Mutating a minibinder against a DUF6438 domain-containing protein

The target is a DUF6438 domain-containing protein from Sphingomonadaceae.

Target sequence: MKKSILAGLFLLGGCVTPESAAPPVEVIEYRTSACFGACPVYHIAVSSDGVVAWEGIQHVATSGRRQFVIQPREWEAFKAALAPYRPTGTQVYGSTPETCSGPIATDAPGVEIRWRDNDRDDYLNAYFGCDLEANRALYQALADAPDRLPLNLYIGR

Starting binder sequence: MKIIEITPKELKELIEYIRKNGYSVAIDRDSEDGKELDLYILKPDPKGKIPDIIFRIRVRLIEE

This is the structural model for those sequences.
């Protein structure tokens, strides 16, 4: 009697609760590149369930691989900060005349961003030396997106 | 825009001096013969984001 009632309640609660829901359907990967200077070089994979996979590479406070959890509002803010710039498929602001339609500076930093979900896999590679004066607002928005995440102890800034 | 005429050796020394003083350097080659380029002097962002372009110098390379 008590087992059947508790089992029924757990089945109703457990089977339909968010913690037993489908795996995360969205991942945003964000990778910084080296520059001339002390640019932080790191990779993150940020999942819609709030799991962040960190890899610190160079000029960061935390080297190597770590994993931590963020709040839902931090995920939504990070996703929203990048959403206006999500291409359909692939977009490149590169370091060659074939991939950059304006003046190209060398030794600038950049970011690579990949949005993955069940139906889409979209990619942006933004080399900040590609026509920086014309694209400064775009590049600033991309560079600022990680500020929505609690990375201070990992980046060290 | 100001143009400077220097040898490849002098350009290398100039770049080394700029870097020694804590600035970044970027080069944009935009002439067919490779004898002219833009030298960007970049002030690094303290947070490692977007650098500031603080100078742009047109360089014409001359013989050693």
């Amino acid at each position: 009697m008590k087992k059947s009632i508790l089992a029924g309640l757990f089945l109703l609660g457990g089977c339909v609760t968010p913690e037993s829901a489908a795996p995360p359907v969205e991942v945003i990967e964000y990778r910084t590149s080296a520059c001339f200077g002390a640019c932080p070089v790191y990779h993150i994979a940020v999942s819609s369930d709030g799991v962040v996979a960190w890899e610190g590479i160079q000029h960061v406070a935390t080297s190597g691989r770590r994993q931590f959890v963020i709040q839902p509002r931090e995920w939504e803010a990070f996703k929203a900060a990048l959403a206006p710039y999500r291409p359909t498929g692939t977009q490149v602001y590169g370091s060659t005349p074939e991939t950059c339609s304006g003046p190209i500076a060398t030794d600038a930093p950049g970011v690579e961003i990949r949005w993955r979900d069940n139906d889409r896999d979209d990619y942006l590679n933004a080399y900040f030396g590609c026509d920086l004066e014309a694209n400064r607002a775009l590049y600033q928005a991309l560079a600022d997106a990680p500020d929505r995440l609690p990375l201070n102890l990992y980046i060290g800034r | 825009m100001k143009i400077i005429e220097i040898t490849p050796k002098e350009l290398k020394e100039l770049i080394e001096y700029i870097r020694k003083n804590g600035y970044s350097v970027a080069i944009d080659r935009d002439s067919e013969d490779g004898k002219e380029l833009d030298l960007y002097i970049l002030k690094p962002d303290p947070k490692g984001k977007i650098p500031d372009i603080i100078f742009r110098i047109r360089v014409r390379l001359i013989e050693e």

All structures and binding effects here are predicted by evaluating computer-modelled interfaces, not measured.

Would the Y40Q mutant bind the target more weakly or more strongly than the baseline, meaning the best design so far? Prediction: more strongly, most likely. The starting binder has no reliable docked position, whereas the mutant settles with Gln40, on its third strand, lightly touching the target's Pro103 and Glu133. A slimmer polar side chain may fit where a tyrosine ring does not. This mutant becomes the baseline.

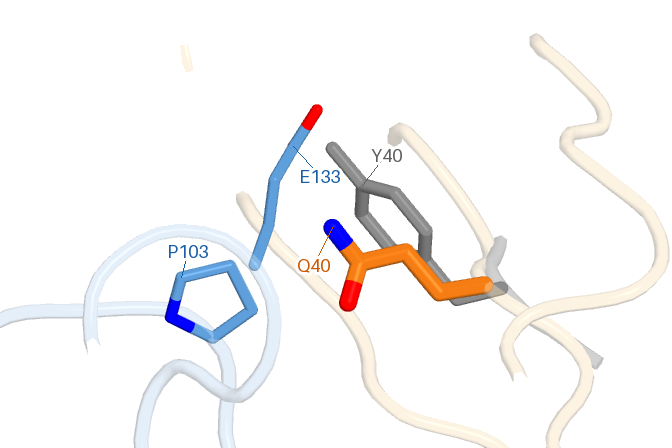
Y40Q near target Pro103 and Glu133, with the old binder laid onto the new pose, the old side chain gray, the new one orange and target residues blue. Throughout, dashed lines are the polar contacts of just the one model drawn; the discussion ignores those that don't recur across predictions.

Is I27L+I50L a good or a bad idea for binding? Prediction: neither, as binding holds about steady. On the binder's second strand, Ile27 grazes target Pro103 and Ile104, while Leu27 forms a backbone-to-backbone hydrogen bond with Ile104. In a binder loop, Leu50 keeps isoleucine's contacts with target Phe128, Leu132, Tyr139 and Gln140, trading Ala143 for Arg136. Both swaps preserve size and hydrophobicity, and the baseline stays.

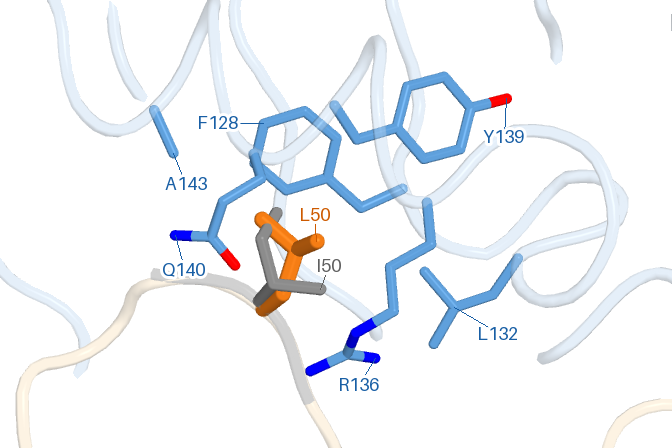
I50L with target Phe128, Leu132, Arg136, Tyr139, Gln140 and Ala143.

If I27Y+R29P were built, would it beat the baseline at binding? Prediction: most likely, yes. Binder Tyr27 makes the backbone bond to target Ile104. In the binder's second helix, Arg29 has no lasting contact, but Pro29 brushes target Gly102. Binder Lys47 also gains a backbone hydrogen bond to target Arg157. Leu27 made the same Ile104 bond in a mutant that did not improve, so the tyrosine ring or proline's rigidity may matter, though neither is tested alone. Both mutations are carried forward.

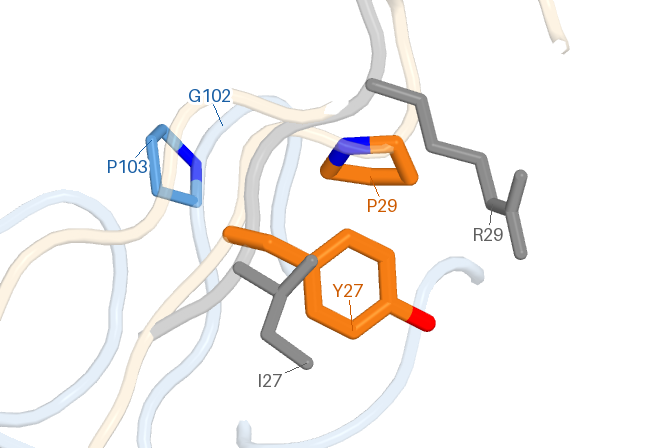
I27Y+R29P beside target Gly102 and Pro103.

Would you expect L42Y+G48L to help the binder engage the target? Prediction: no, it should hinder engagement severely. In the baseline, Leu42 on the third strand rests against target Leu132, and the loop residue Gly48 skims target Cys39, Pro40 and Arg157. The mutant has no dependable placement. Tyrosine may crowd a snug hydrophobic contact, or the loop may need glycine's flexibility.

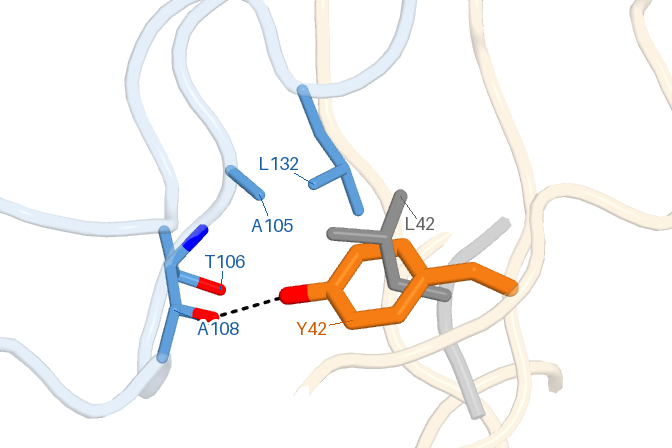
L42Y with target Ala105, Thr106, Ala108 and Leu132.

Is binding better after K47F+I50E, or not? Prediction: it is far worse. The binder no longer docks convincingly, leaving neither Lys47's backbone bond to target Arg157 nor Ile50's contacts with target Phe128, Arg136, Tyr139 and Gln140. Burying a charge against aromatic rings is a plausible cause, although Phe47 could contribute.

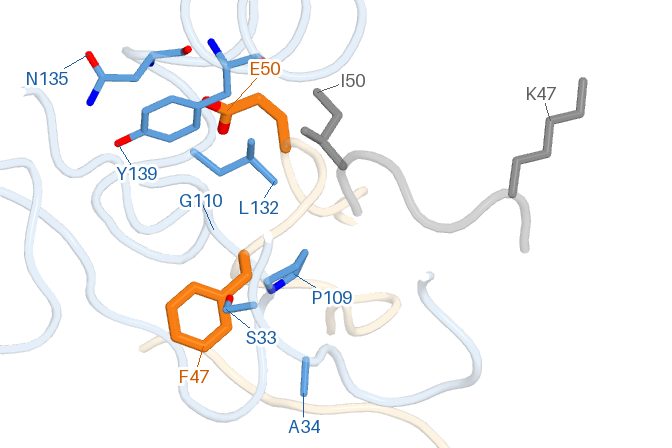
K47F+I50E laid onto the earlier pose, with target residues including Pro109, Leu132 and Tyr139.

Would G22Y+P29I bind more weakly or more strongly than the baseline? Prediction: more weakly, most likely. Binder Tyr22, in a loop, lies against target Phe36, which glycine only grazes. However, Ile29 loses proline's touch on target Gly102, and the backbone bonds from binder Tyr27 to target Ile104 and binder Lys47 to target Arg157 disappear. Proline may help hold the neighbouring strand in place.

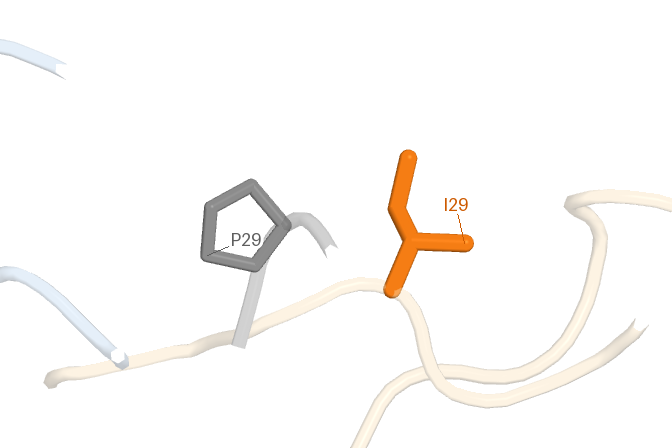
P29I, with the old binder laid onto the new pose and no target residue near enough to draw.

Is A26L+P44K a good or a bad idea for binding? Prediction: a bad one, with a steep drop in affinity. Binder Ala26, on the second strand, nestles against target Pro103, Ile104 and Ala105, while the loop residue Pro44 just reaches target Phe36. With both replaced, no trustworthy complex emerges. Leucine may be too large for alanine's space, or losing proline may loosen the loop.

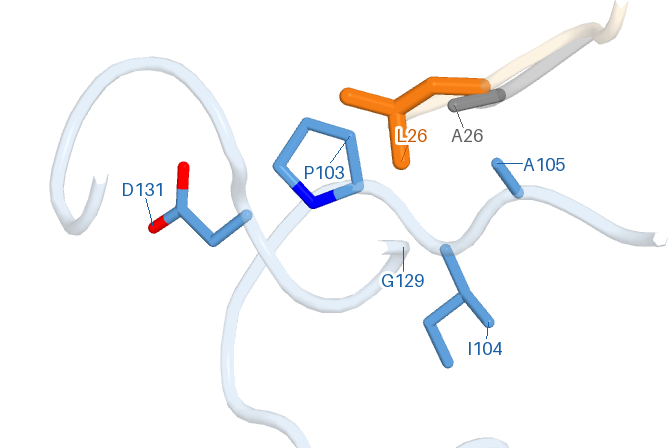
A26L laid onto the earlier pose, among target Pro103, Ile104, Ala105, Gly129 and Asp131.

If V25E+G48V were built, would it outdo the baseline? Prediction: probably not, as it would fall far short. Binder Val25 lightly contacts the target strand from Ile104 to Thr106, and Gly48 lies near target Cys39, Pro40 and Arg157. The mutant finds no settled position. Replacing Gly48 again accompanies a collapse, suggesting that glycine matters, but glutamate could also destabilize the binder's strand.

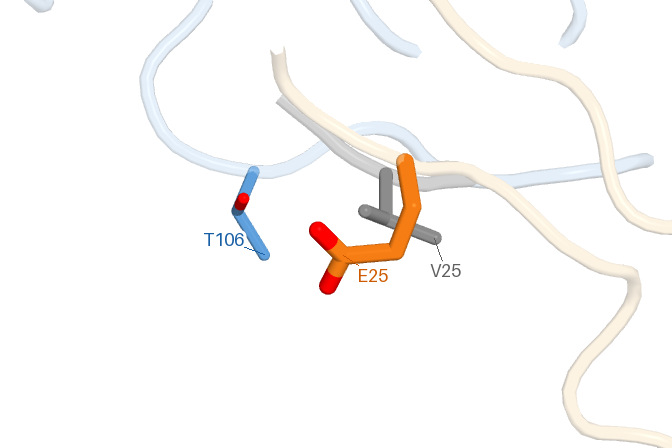
V25E beside target Thr106.

Would you expect K49W to help the binder engage the target? Prediction: no, it should hinder engagement. Lys49, in a binder loop, lies against target Ala143 and forms salt bridges with Asp144 and Asp147. Tryptophan keeps Ala143 and reaches target Tyr30, Thr32, Cys39, Pro109, Val111 and Phe128, but it cannot form salt bridges, and binder Leu42 loses target Leu132. Broader contact apparently fails to repay those losses.

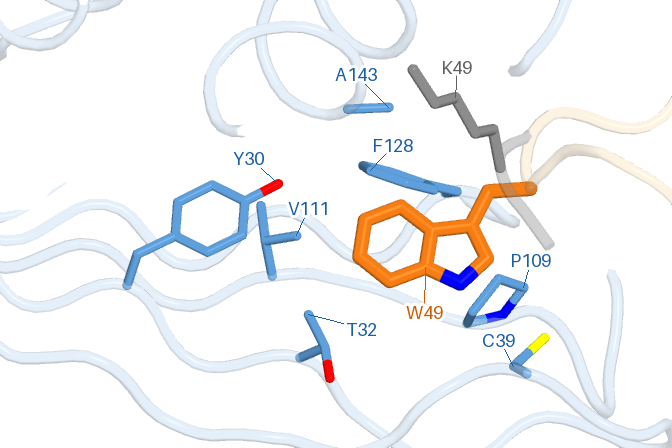
K49W among target Tyr30, Thr32, Cys39, Pro109, Val111, Phe128 and Ala143.

Is binding better after I50V, or not? Prediction: better, yes. Binder Val50 retains target Phe128, Tyr139 and Gln140 but gives up Arg136, and binder Lys47 loses its backbone bond to target Arg157. The contacts alone do not explain the gain; perhaps a shorter hydrophobic side chain seats more comfortably. Val50 joins the baseline.

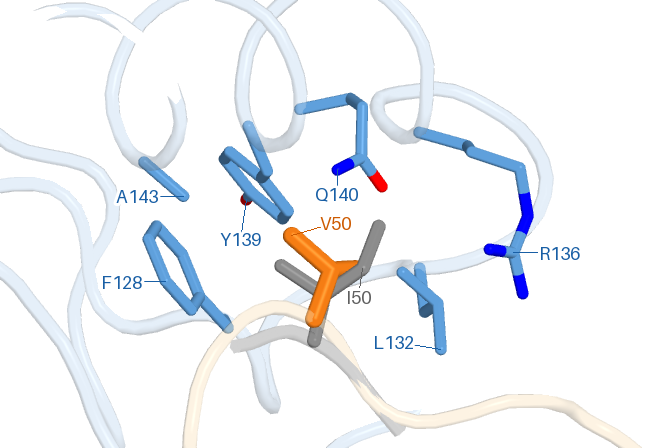
I50V with target Phe128, Leu132, Arg136, Tyr139, Gln140 and Ala143.

Would S31D+F55D bind more weakly or more strongly than the baseline? Prediction: more strongly, most likely. Neither position, in the binder's second helix and fourth strand respectively, touches the target consistently before or after. Elsewhere, binder Asp28 gains contact with target Gly102, while binder Arg19 loses a hydrogen bond to target Thr106. The benefit seems indirect and cannot be assigned to either aspartate. Both are kept.

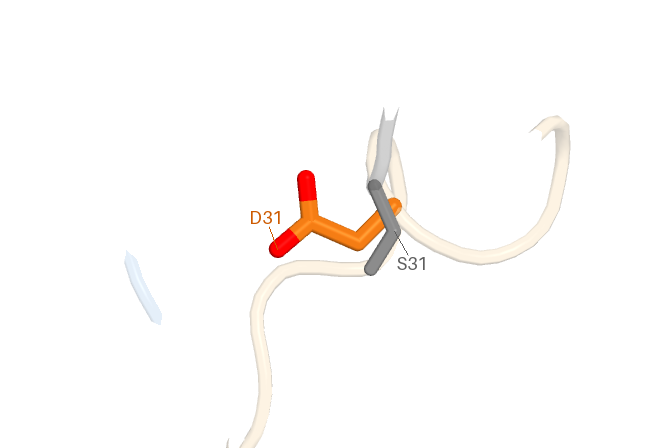
S31D, with no target residue near enough to draw.

Is I53F+R56P a good or a bad idea for binding? Prediction: a bad one, as binding falls sharply. On the binder's fourth strand, Ile53 sits against target Leu132 and Glu133, and Arg56 forms a salt bridge with Glu133. The mutant has no credible docking. Proline removes the charge and tends to disrupt strands, while phenylalanine may overfill the neighbouring contact.

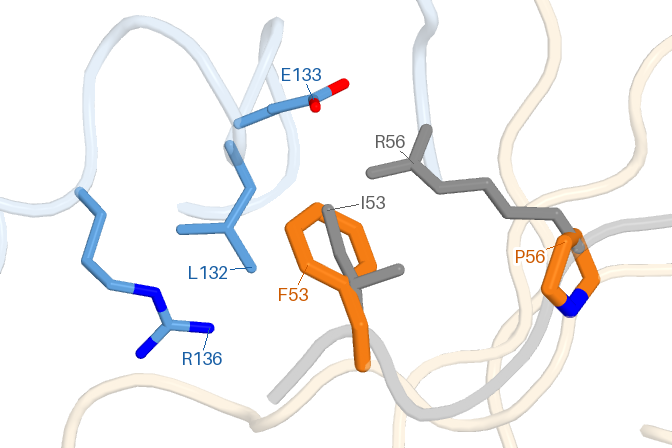
I53F+R56P near target Leu132, Glu133 and Arg136.

If V25F+D28V were built, would it beat the baseline? Prediction: probably not, and it would trail by a wide margin. Binder Phe25 leans on target Thr106 and pairs backbones with it, and binder Leu42 gains target Ala105. But Val28 keeps only Pro103 of aspartate's two target partners, dropping Gly102. Binder Tyr27 loses its bond to target Ile104, and Pro29 comes away from target Pro97 and Ile104. The binder's strand seems to gain at one end while peeling off at the other.

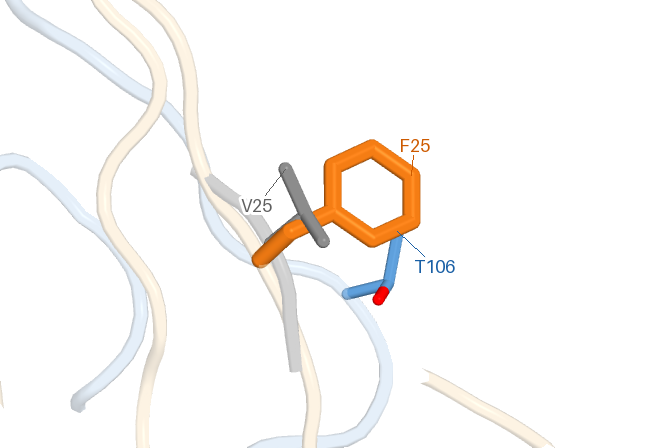
V25F beside target Thr106.

Would you expect V50L to help the binder engage the target? Prediction: no, it should hinder engagement. Binder Leu50 adds target Leu132 and Arg136 to valine's contacts, but binder Ile53 loses Leu132. The larger side chain may displace its neighbour. This agrees with the earlier preference for valine over isoleucine, which is the same size as leucine.

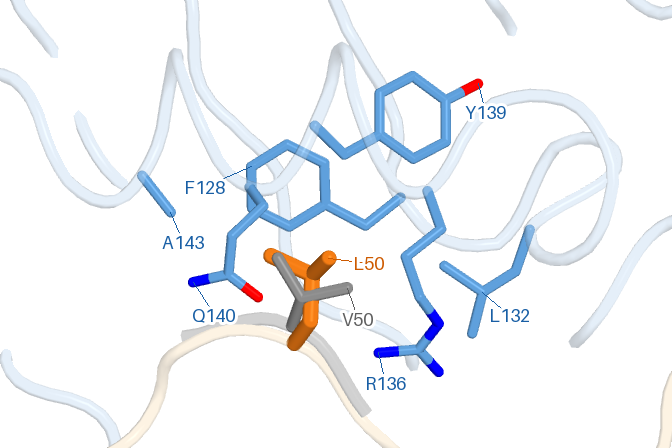
V50L with target Phe128, Leu132, Arg136, Tyr139, Gln140 and Ala143.

Is binding better after R19Y+P29L, or not? Prediction: it is worse. In the binder's first helix, Tyr19 replaces arginine's salt bridge to target Asp107 with a hydrogen bond and adds contact with target Phe36. Leu29 loses proline's hold on target Pro97 and Ile104, and binder Asp28 leaves target Gly102. Like Ile29, leucine fails to reproduce proline's contacts, though the lost charge pair may also count.

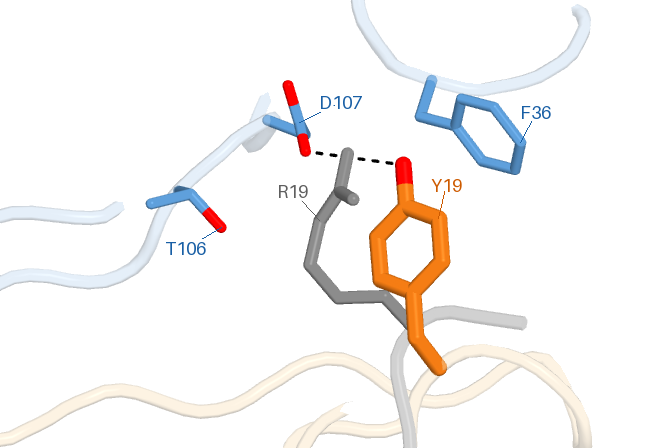
R19Y with target Phe36, Thr106 and Asp107.

Would V25F+K49R bind more weakly or more strongly than the baseline? Prediction: more weakly, most likely. Binder Phe25 again pairs backbones with target Thr106, in place of valine's light contacts, and Arg49 preserves lysine's interactions with target Ala143, Asp144 and Asp147. These contacts do not account for the decline. Both mutants carrying Phe25 fall behind, which casts suspicion on its bulk without isolating it.

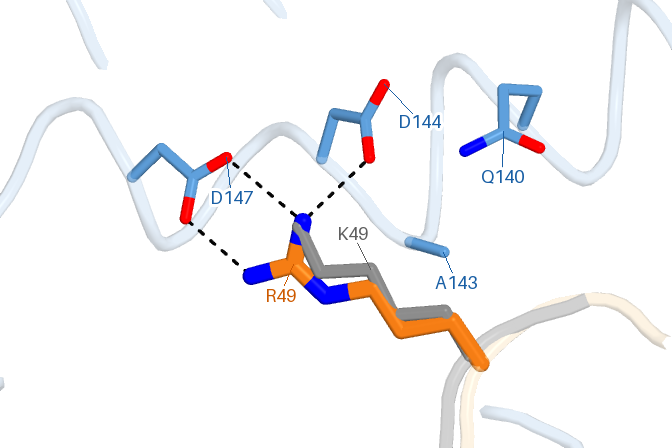
K49R with target Gln140, Ala143, Asp144 and Asp147.

Is K47E a good or a bad idea for binding? Prediction: neither, as affinity stays roughly level. Binder Lys47 only skims target Pro40 and Arg157, whereas Glu47 lies against Arg157 and forms a salt bridge with it. The charges are complementary, but a pairing between loops may be too mobile or exposed to add much. The baseline stays.

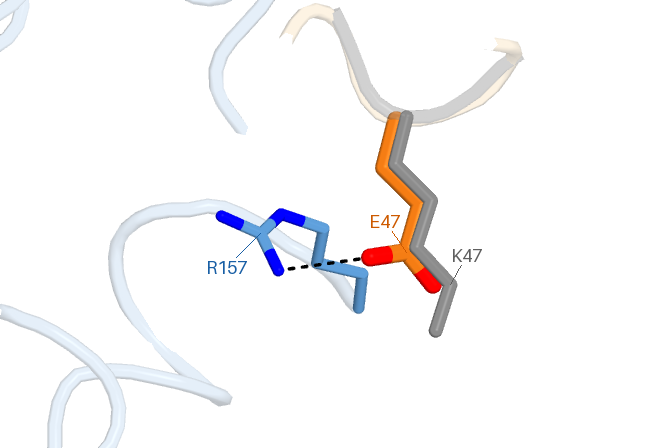
K47E beside target Arg157.

The best design overall carries I27Y+R29P+S31D+Y40Q+I50V+F55D. It has a confidently modelled interface and is predicted to bind far better than the start.

Best binder sequence: MKIIEITPKELKELIEYIRKNGYSVAYDPDDEDGKELDLQILKPDPKGKVPDIIDRIRVRLIEE

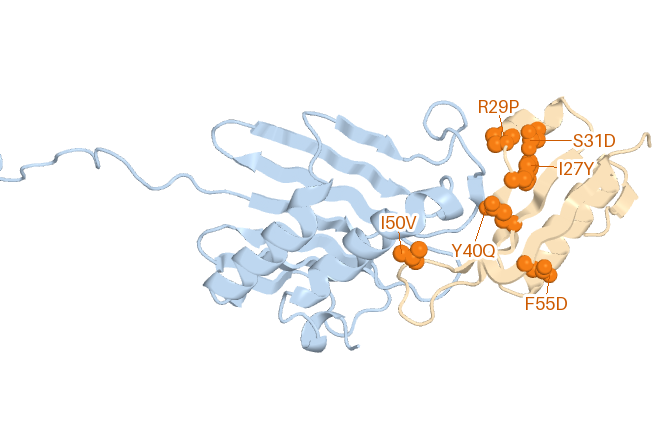
The whole final complex, with the target pale blue, the binder pale orange and side chains that differ from the start as orange spheres.

The predictions favor a binder that holds two parts of this target. Along the target's Gly102 to Thr106 stretch, binder Tyr27 pairs backbones with Ile104 and Ser24 hydrogen-bonds to the backbone of Thr106. Small Ala26, Asp28 and polar Gln40 fit around target Pro103, and rigid Pro29 meets target Pro97 and Ile104. On the target's helical face, moderately sized hydrophobic side chains are preferred: binder Leu42, Pro51 and Ile53 against Leu132, and compact Val50 against Phe128, Tyr139 and Gln140.

Complementary charges surround these contacts. Binder Arg19 pairs with target Asp107, Lys49 with target Asp144 and Asp147, Asp52 with target Arg136, and Arg56 with target Glu133. The predictions also favor keeping aspartates 31 and 55 together, for unclear reasons.

In the binder, the models argue most directly against tryptophan at 49 and leucine in place of Val50. Paired mutations suggest, less certainly, avoiding extra bulk at 25, 26, 42 and 53, a charge at 25 or 50, proline at 56, and replacement of Pro29 or Gly48. Close fit and matched charges appear to serve this target better than simply adding contacts.